Fitting a nanobody to a Corynebacterium carrier domain

The surface of interest on this carrier domain-containing protein from Corynebacterium lies mainly along helices in the latter part of the chain, with neighbouring loops forming its rim. It mixes small and hydrophobic side chains with polar and acidic ones. The binder is a nanobody (VHH) of 119 residues, whose three variable loops are called CDR1, CDR2 and CDR3.

Target sequence: MISPELASIIEEASGLEAEALTPDAKLRELGITSLSMIEIAVRAEDAFGVRLYDDVVYNLQTVGDLAAHIEAETDSPDGA

Starting nanobody: QVQLQESGGGLVQSGGSLRLSCAASRNISDIYLFGWYRQAPGNQRELVASILSSGLTFYVDSVKGRFTISRDIAENTVYLQMNSLNPEDTAVYYCKGFEFDGGSAETYWGKGTQVTVSS

A model of the two together, with the target as the first chain:
Amino acid sequence: MISPELASIIEEASGLEAEALTPDAKLRELGITSLSMIEIAVRAEDAFGVRLYDDVVYNLQTVGDLAAHIEAETDSPDGA
Amino acid sequence: QVQLQESGGGLVQSGGSLRLSCAASRNISDIYLFGWYRQAPGNQRELVASILSSGLTFYVDSVKGRFTISRDIAENTVYLQMNSLNPEDTAVYYCKGFEFDGGSAETYWGKGTQVTVSS
């Protein structure tokens, strides 16, 4: 399960249902476009206080990869 | 359930290098993300570097160009190569694993290894 906050961001940016957002779900197969990924990344940065660089975001393959990367960064100090 | 054990810490002079190892109790190719974190006395634990199952890496700005995260899948081990160390890198370094197990998010922490950088 991905967090409800992340799921809401993806749903609003892509129009997908939360049930489609399984960890194994591949972002390309869900039809999430590059523009939608940019919007998701921007909103996730704001919601979670993290940095999501384009080269990381565009190389993520699954919903689980995105959630895991955000999880890793939420423990990072903002003023690094 | 994954058990993680760090090693390779120690005392090193400023400008020196260390390589930390994080041995995992099972196949690391199934783990979505490994991360190295550090905690200096009186500070919160902070992310240093991470690597996704795809091989994609991330580094915080303070270690970019000095630290390299990598994996050896055959040895079930994640590494952190630390070069050009300075006293501000002194901390306990922890390995973290993150995965989804049957739809549940699972986080695994090692016990930590001390790195001390003297001037």

Every structure and outcome here is a computed prediction, and none has been tested in the laboratory. Residues are numbered sequentially along each chain, without an antibody numbering scheme. All mutations are in the binder, and each mutant is made from the running best and compared with it. At first that is the starting nanobody, which cannot be placed reliably on the target.

What does S54N+L56F+F98T do to this nanobody? Result: the mutant ranks lower. CDR2 gains an amide and an aromatic ring, while CDR3 trades a ring for a small polar side chain. The binder's position is uncertain before and after, so no contact explains the drop.

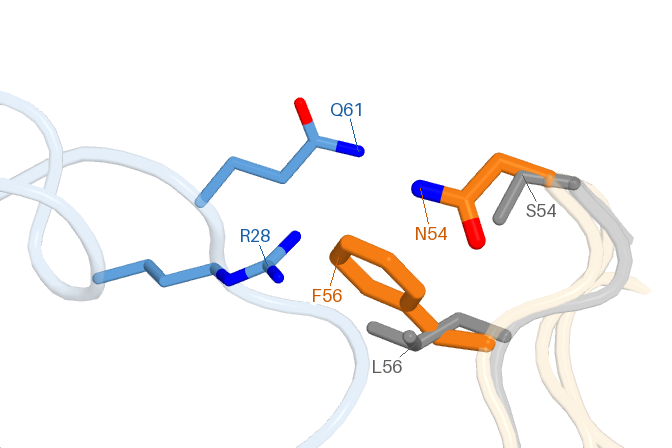
L56F and S54N near target Arg28 and Gln61, with the old binder laid onto the new pose; old side chains are gray, new ones orange and target residues blue. Throughout, dashed lines are the polar contacts of just the one model drawn; the description keeps to bonds found in a majority of the models.

How does S50N+F58P, confined to CDR2, compare? Result: the pair is predicted to be damaging. Proline at binder position 58 removes a ring and restricts the backbone, and asparagine at 50 is bulkier than serine. No dependable binding mode emerges.

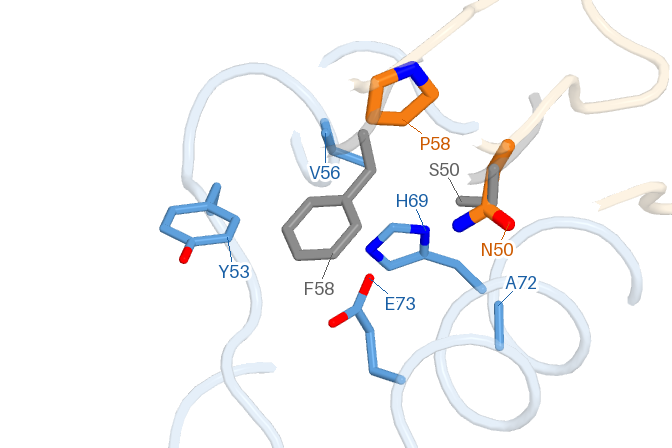
F58P and S50N with target Tyr53, Val56, His69, Ala72 and Glu73.

What about Y32H+S50N+F58K, which also alters CDR1? Result: this mutant also ranks below the start. It puts a smaller ring at binder position 32 and a flexible positive charge at 58. Although the target is acidic, the added lysine comes with no identifiable docking site.

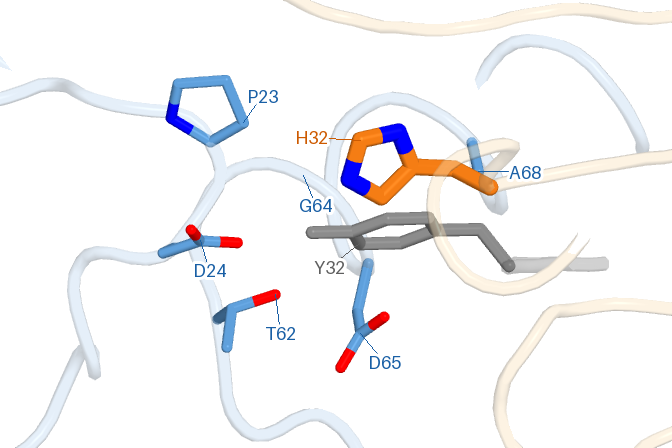
Y32H with target Pro23, Asp24, Thr62, Gly64, Asp65 and Ala68.

Where does L52F+F58N+F98A land? Result: it ranks lower. CDR2 gains a ring at position 52 and swaps one for an amide at 58, while CDR3 position 98 shrinks to a methyl group. The placement stays too uncertain to judge these changes separately.

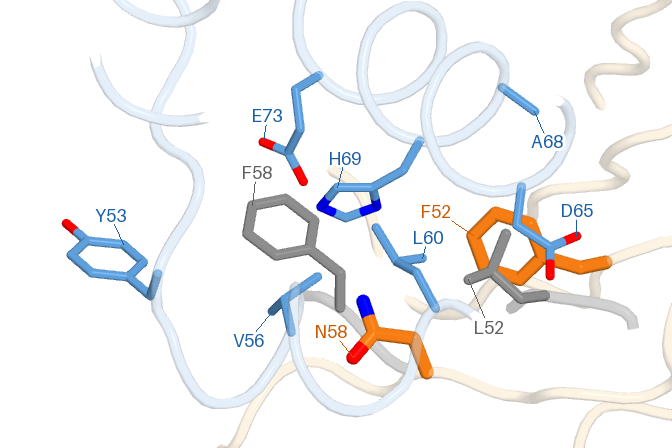
L52F and F58N with target residues including Val56, Leu60, Asp65, His69 and Glu73.

What follows from Y32N+F58N+K96R? Result: the combination is predicted to be damaging. Aromatic residues in CDR1 and CDR2 become amides, and CDR3 keeps its positive charge in a broader group. Again there are no trustworthy contacts to interpret.

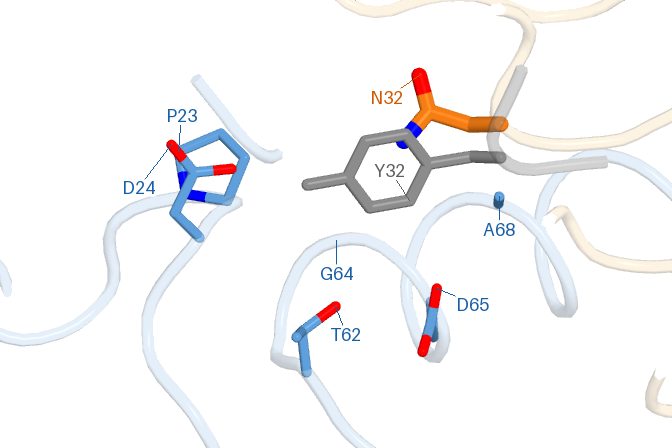
Y32N with target Pro23, Asp24, Thr62, Gly64, Asp65 and Ala68.

How does Y32T+F58L+F100Y fare? Result: the mutant falls below the running best. Binder position 32 becomes short and branched, 58 stays hydrophobic without its ring, and 100 in CDR3 gains a hydroxyl. The nanobody still has no settled place on the target.

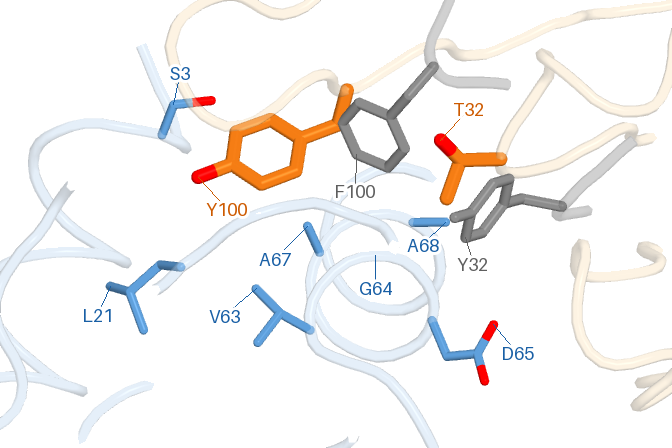
F100Y and Y32T with target residues including Leu21, Val63, Gly64, Ala67 and Ala68.

What is the effect of L33A+F58N+T107S? Result: it ranks lower. All of these mutations trim side chains, at CDR1 position 33, CDR2 position 58 and CDR3 position 107. The predicted arrangement remains doubtful, leaving the cause open.

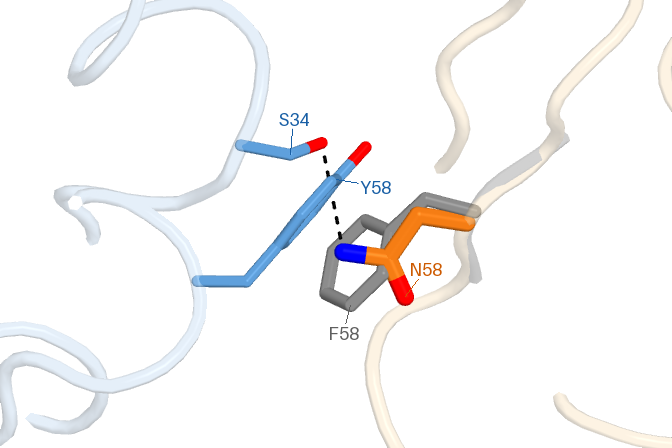
F58N near target Ser34 and Tyr58, with the old binder laid onto the new pose.

And L33R+G103R+A105Q? Result: these mutations are predicted to be damaging. They put long polar side chains into CDR1 and CDR3 and add positive charge. Charge opposite to the target's is not enough here to define an interface.

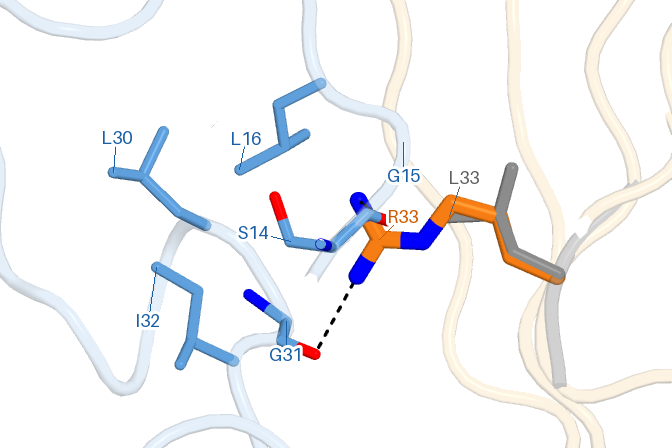
L33R with target Ser14, Gly15, Leu16, Leu30, Gly31 and Ile32, the old binder laid onto the new pose.

What happens with F100S+G103P+S104P, all in CDR3? Result: the mutant ranks below the start. The loop loses a large hydrophobic group and gains adjacent prolines, which limit the shapes it can adopt. No reliable complex is available to show which change matters.

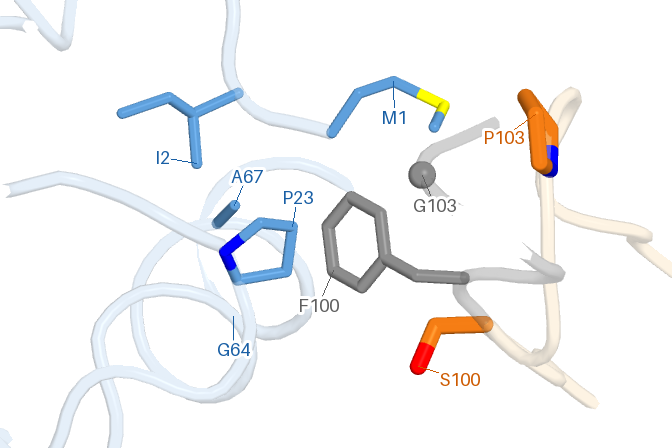
F100S and G103P with target Met1, Ile2, Pro23, Gly64 and Ala67.

How does the same loop respond to F100M+G103R? Result: this pair ranks lower too. Methionine is a more pliable hydrophobic residue than phenylalanine, and arginine adds bulk and charge where glycine had neither. The binding mode is still unresolved.

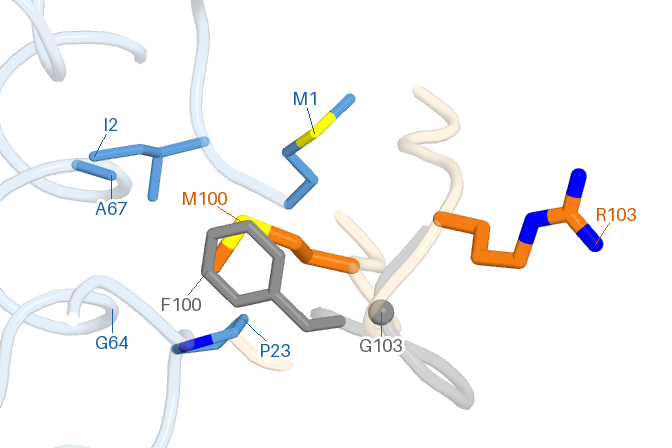
F100M and G103R with target Met1, Ile2, Pro23, Gly64 and Ala67.

What comes of T57V+F100Y? Result: the pair is predicted to be damaging. These are modest changes, replacing a hydroxyl with a methyl in CDR2 and adding a hydroxyl in CDR3. Contacts again offer no explanation, and the starting nanobody remains the running best.

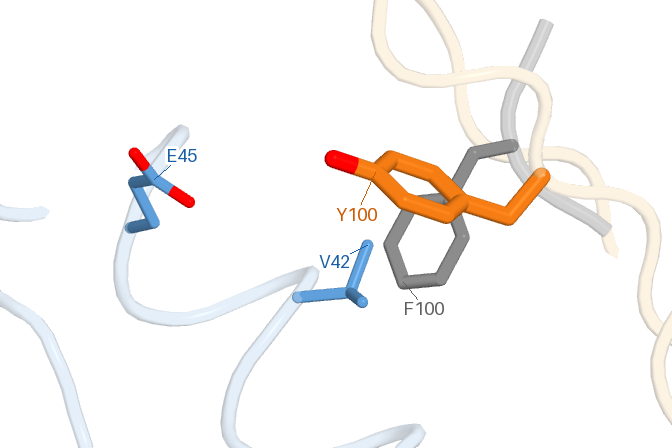
F100Y near target Val42 and Glu45, with the old binder laid onto the new pose.

What does Y32T+F34I+F58N do? Result: the modelled interface improves greatly, and this mutant becomes the running best. The nanobody now takes up a well-defined position. In CDR1, Thr32 rests against target Ala68. In CDR2, Asn58 lies against target Val56 and His69 and forms a hydrogen bond with Glu73. A short side chain plausibly lets the binder approach an alanine-rich helix closely, and an amide can donate a hydrogen bond to a carboxylate, which phenylalanine cannot do.

Yet Y32T and F58N have each appeared in lower-ranking mutants, so neither guarantees a gain. Binder Ile34 has no lasting contact with the target and may act by shaping the loops. The credit belongs to the combination.

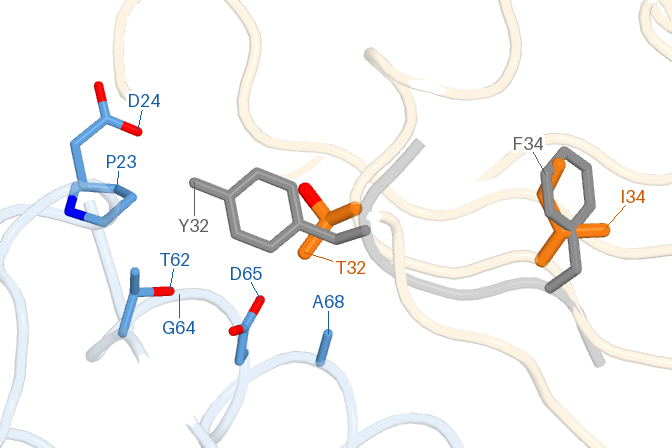
Y32T and F34I with target Pro23, Asp24, Thr62, Gly64, Asp65 and Ala68.

On this new background, how does L52F+F98I fare? Result: the pair is predicted to be tolerated, ranking about level, and is not carried forward. Binder Leu52 touches only target Asp65, whereas Phe52 also reaches Val56, Leu60 and His69. Ile98 keeps the contacts of Phe98 with target Ala68 and Glu71 and adds Ala72, which binder Tyr37 now touches as well.

However, binder Phe100 loses its contacts with target Met1 and Ile2. That loss may offset the gains, a reminder to look beyond the mutated residues.

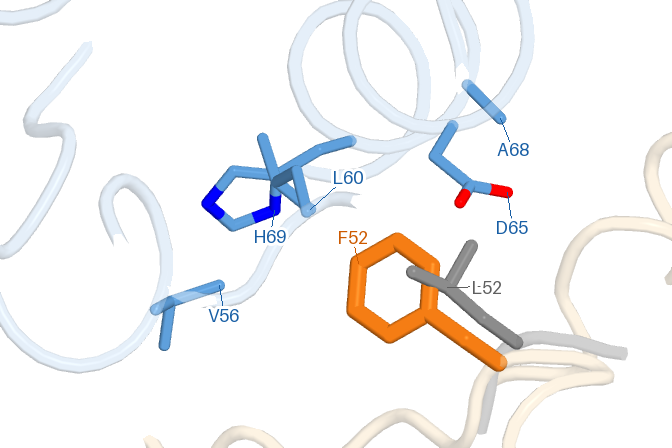
L52F with target Val56, Leu60, Asp65, Ala68 and His69.

What is the outcome of L52G+N58R+G103Y? Result: the modelled interface deteriorates sharply, and the binder can no longer be placed reliably. Each mutation alters a contact residue. Glycine removes the side chain that met target Asp65, and a much longer arginine replaces the amide that bonded to Glu73. Binder Gly103 makes a backbone-to-backbone hydrogen bond with target Met1 in the running best, and tyrosine may disfavor the loop shape this requires. Any of these could contribute.

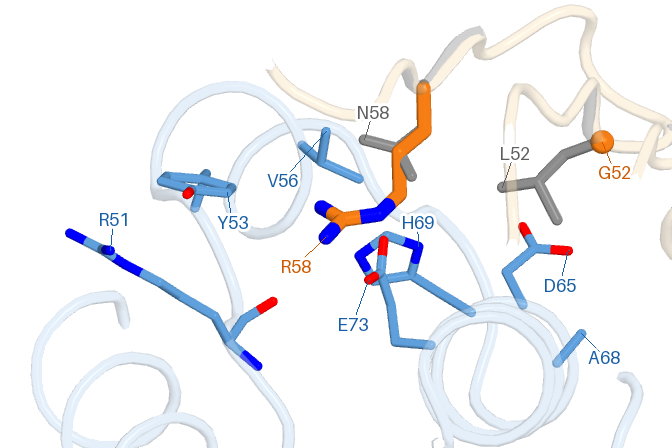
N58R and L52G with target residues including Val56, Asp65, His69 and Glu73, the mutant laid onto the earlier design's pose.

How about T32Y+N58L+F100Y? Result: the mutant ranks far lower, and its position on the target becomes uncertain. The original tyrosine returns where binder Thr32 met target Ala68. Leucine at 58 is close to asparagine in size but cannot hydrogen bond to target Glu73. The added hydroxyl at 100 alters a ring that nestled among target Met1, Ile2, Pro23, Gly64 and Ala67, a largely nonpolar patch.

Crowding and a lost polar bond are both plausible causes. Binder Ile34 is still present, so it cannot secure the interface regardless of the other residues.

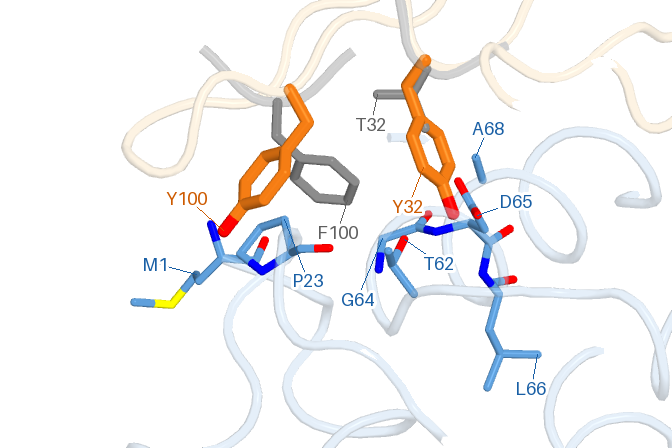
F100Y and T32Y with target residues including Met1, Pro23, Gly64 and Ala68, the mutant laid onto the earlier design's pose.

What does L52F+A105L bring? Result: the pair is predicted to be advantageous and becomes the running best. Phe52 again extends from target Asp65 to Val56, Leu60 and His69, a patch that seems suited to a broad hydrophobic ring. In CDR3, Ala105 has no persistent partner, but the longer Leu105 reaches target Glu71, perhaps along the nonpolar stem of that side chain.

There are trade-offs. Binder Phe98 shifts from target Ala68 to Ala72, binder Leu33 leaves Ala72, and binder Lys96 loses its salt bridge with Glu71. Since L52F gives no net gain when paired with F98I, its companion appears to matter, though neither mutation is tested alone.

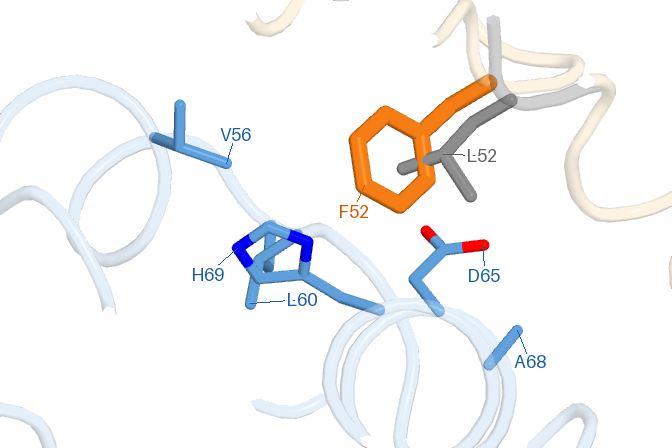
L52F with target Val56, Leu60, Asp65, Ala68 and His69.

What happens when F98I+E99L+T107S is added in CDR3? Result: the modelled interface improves, and this mutant takes over as the running best. Ile98 retains target Glu71 and Ala72 and recovers Ala68, suggesting that a compact branched side chain fits this helix face. Ser107 forms a hydrogen bond with target Glu71, where threonine had no steady partner. Position 99 has no stable contact before or after, though removing its negative charge might help near an acidic target.

Elsewhere, binder Leu33 regains target Ala72, Leu105 adds Ala67 and Trp109 meets Asp75. Binder Leu47 parts from target Glu73, and binder Asp61 loses a hydrogen bond to target Tyr53. Both F98I and T107S have appeared in mutants that brought no gain, so the benefit is best assigned to this set in this background.

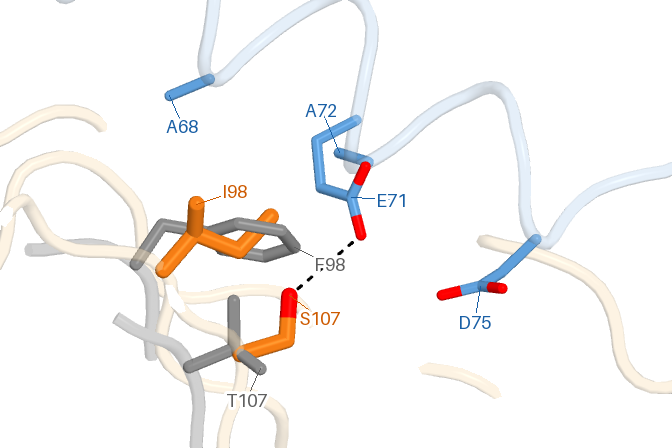
F98I and T107S with target Ala68, Glu71, Ala72 and Asp75.

How does L56I+F100Y+L105K compare? Result: it is predicted to weaken binding greatly and is not kept. Binder Ile56 touches target Asn59 just as leucine does. Tyr100 stays on target Pro23 and Gly64 but leaves Ile2 for Ala67 and Ala68. Lys105 forms a salt bridge with target Glu71 while giving up the contact with Ala67.

Binder Ser107 loses its hydrogen bond to Glu71 and Trp109 leaves Asp75, although the contacts of binder Leu47 with target Glu73 and binder Asp61 with target Tyr53 return. Lysine may compete with serine for Glu71, or the tyrosine may shift the loop. Whatever the cause, a new salt bridge does not ensure a better design.

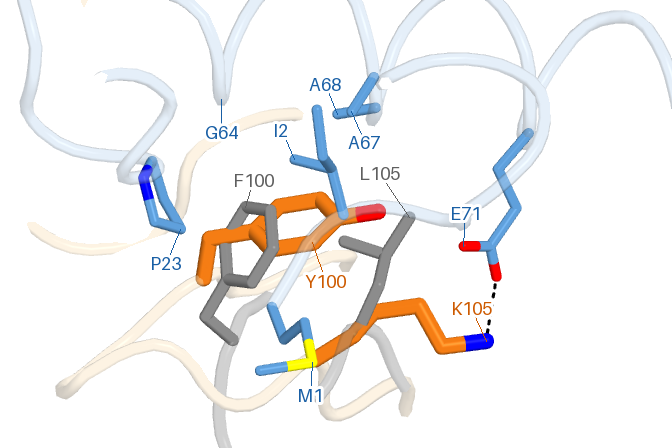
F100Y and L105K with target Met1, Ile2, Pro23, Gly64, Ala67, Ala68 and Glu71.

The best design overall carries Y32T+F34I+L52F+F58N+F98I+E99L+A105L+T107S. It ranks far above the start, and its interface is predicted with confidence.

Final nanobody: QVQLQESGGGLVQSGGSLRLSCAASRNISDITLIGWYRQAPGNQRELVASIFSSGLTNYVDSVKGRFTISRDIAENTVYLQMNSLNPEDTAVYYCKGILFDGGSLESYWGKGTQVTVSS

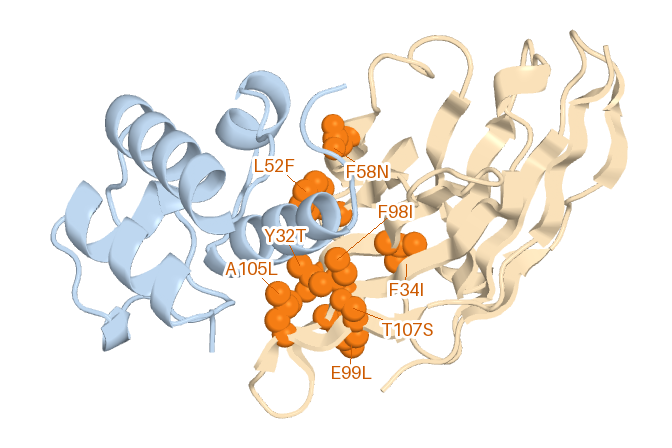
The whole final complex, with the target pale blue, the binder pale orange and side chains that differ from the start as orange spheres.

For this target, the predictions favor compact side chains against the helix face bearing Ala67, Ala68 and Ala72, supplied by binder Thr32, Leu33, Ile98 and Leu105. They favor aromatic rings on either side: binder Phe52 over target Val56, Leu60, Asp65 and His69, and binder Phe100 against target Ile2, Pro23 and Gly64. Binder Leu56 covers target Asn59. Ile34 and Leu99 accompany the gains without steady contacts of their own.

The target's acidic residues are met by well-placed polar partners. Binder Asn58 bonds to Glu73, Ser107 bonds to Glu71, and Lys96 forms salt bridges with Glu71 and Asp75 in the final model. Binder Gly103 pairs its backbone with target Met1. The binder's framework completes the surface, with Tyr37 bonding to the backbone of target Ala72, Trp109 against Asp75, and Gln44 and Glu46 against Pro77.

The predictions disfavor mutants that give up the short side chain at binder position 32, the amide at 58 or the glycine at 103, as well as those that strip the side chain from 52, put tyrosine at 100 or put lysine at 105. Because these changes always come in groups, they are cautions about combinations. Across the series, close fit and correctly placed hydrogen bonds appear to count for more than added positive charge.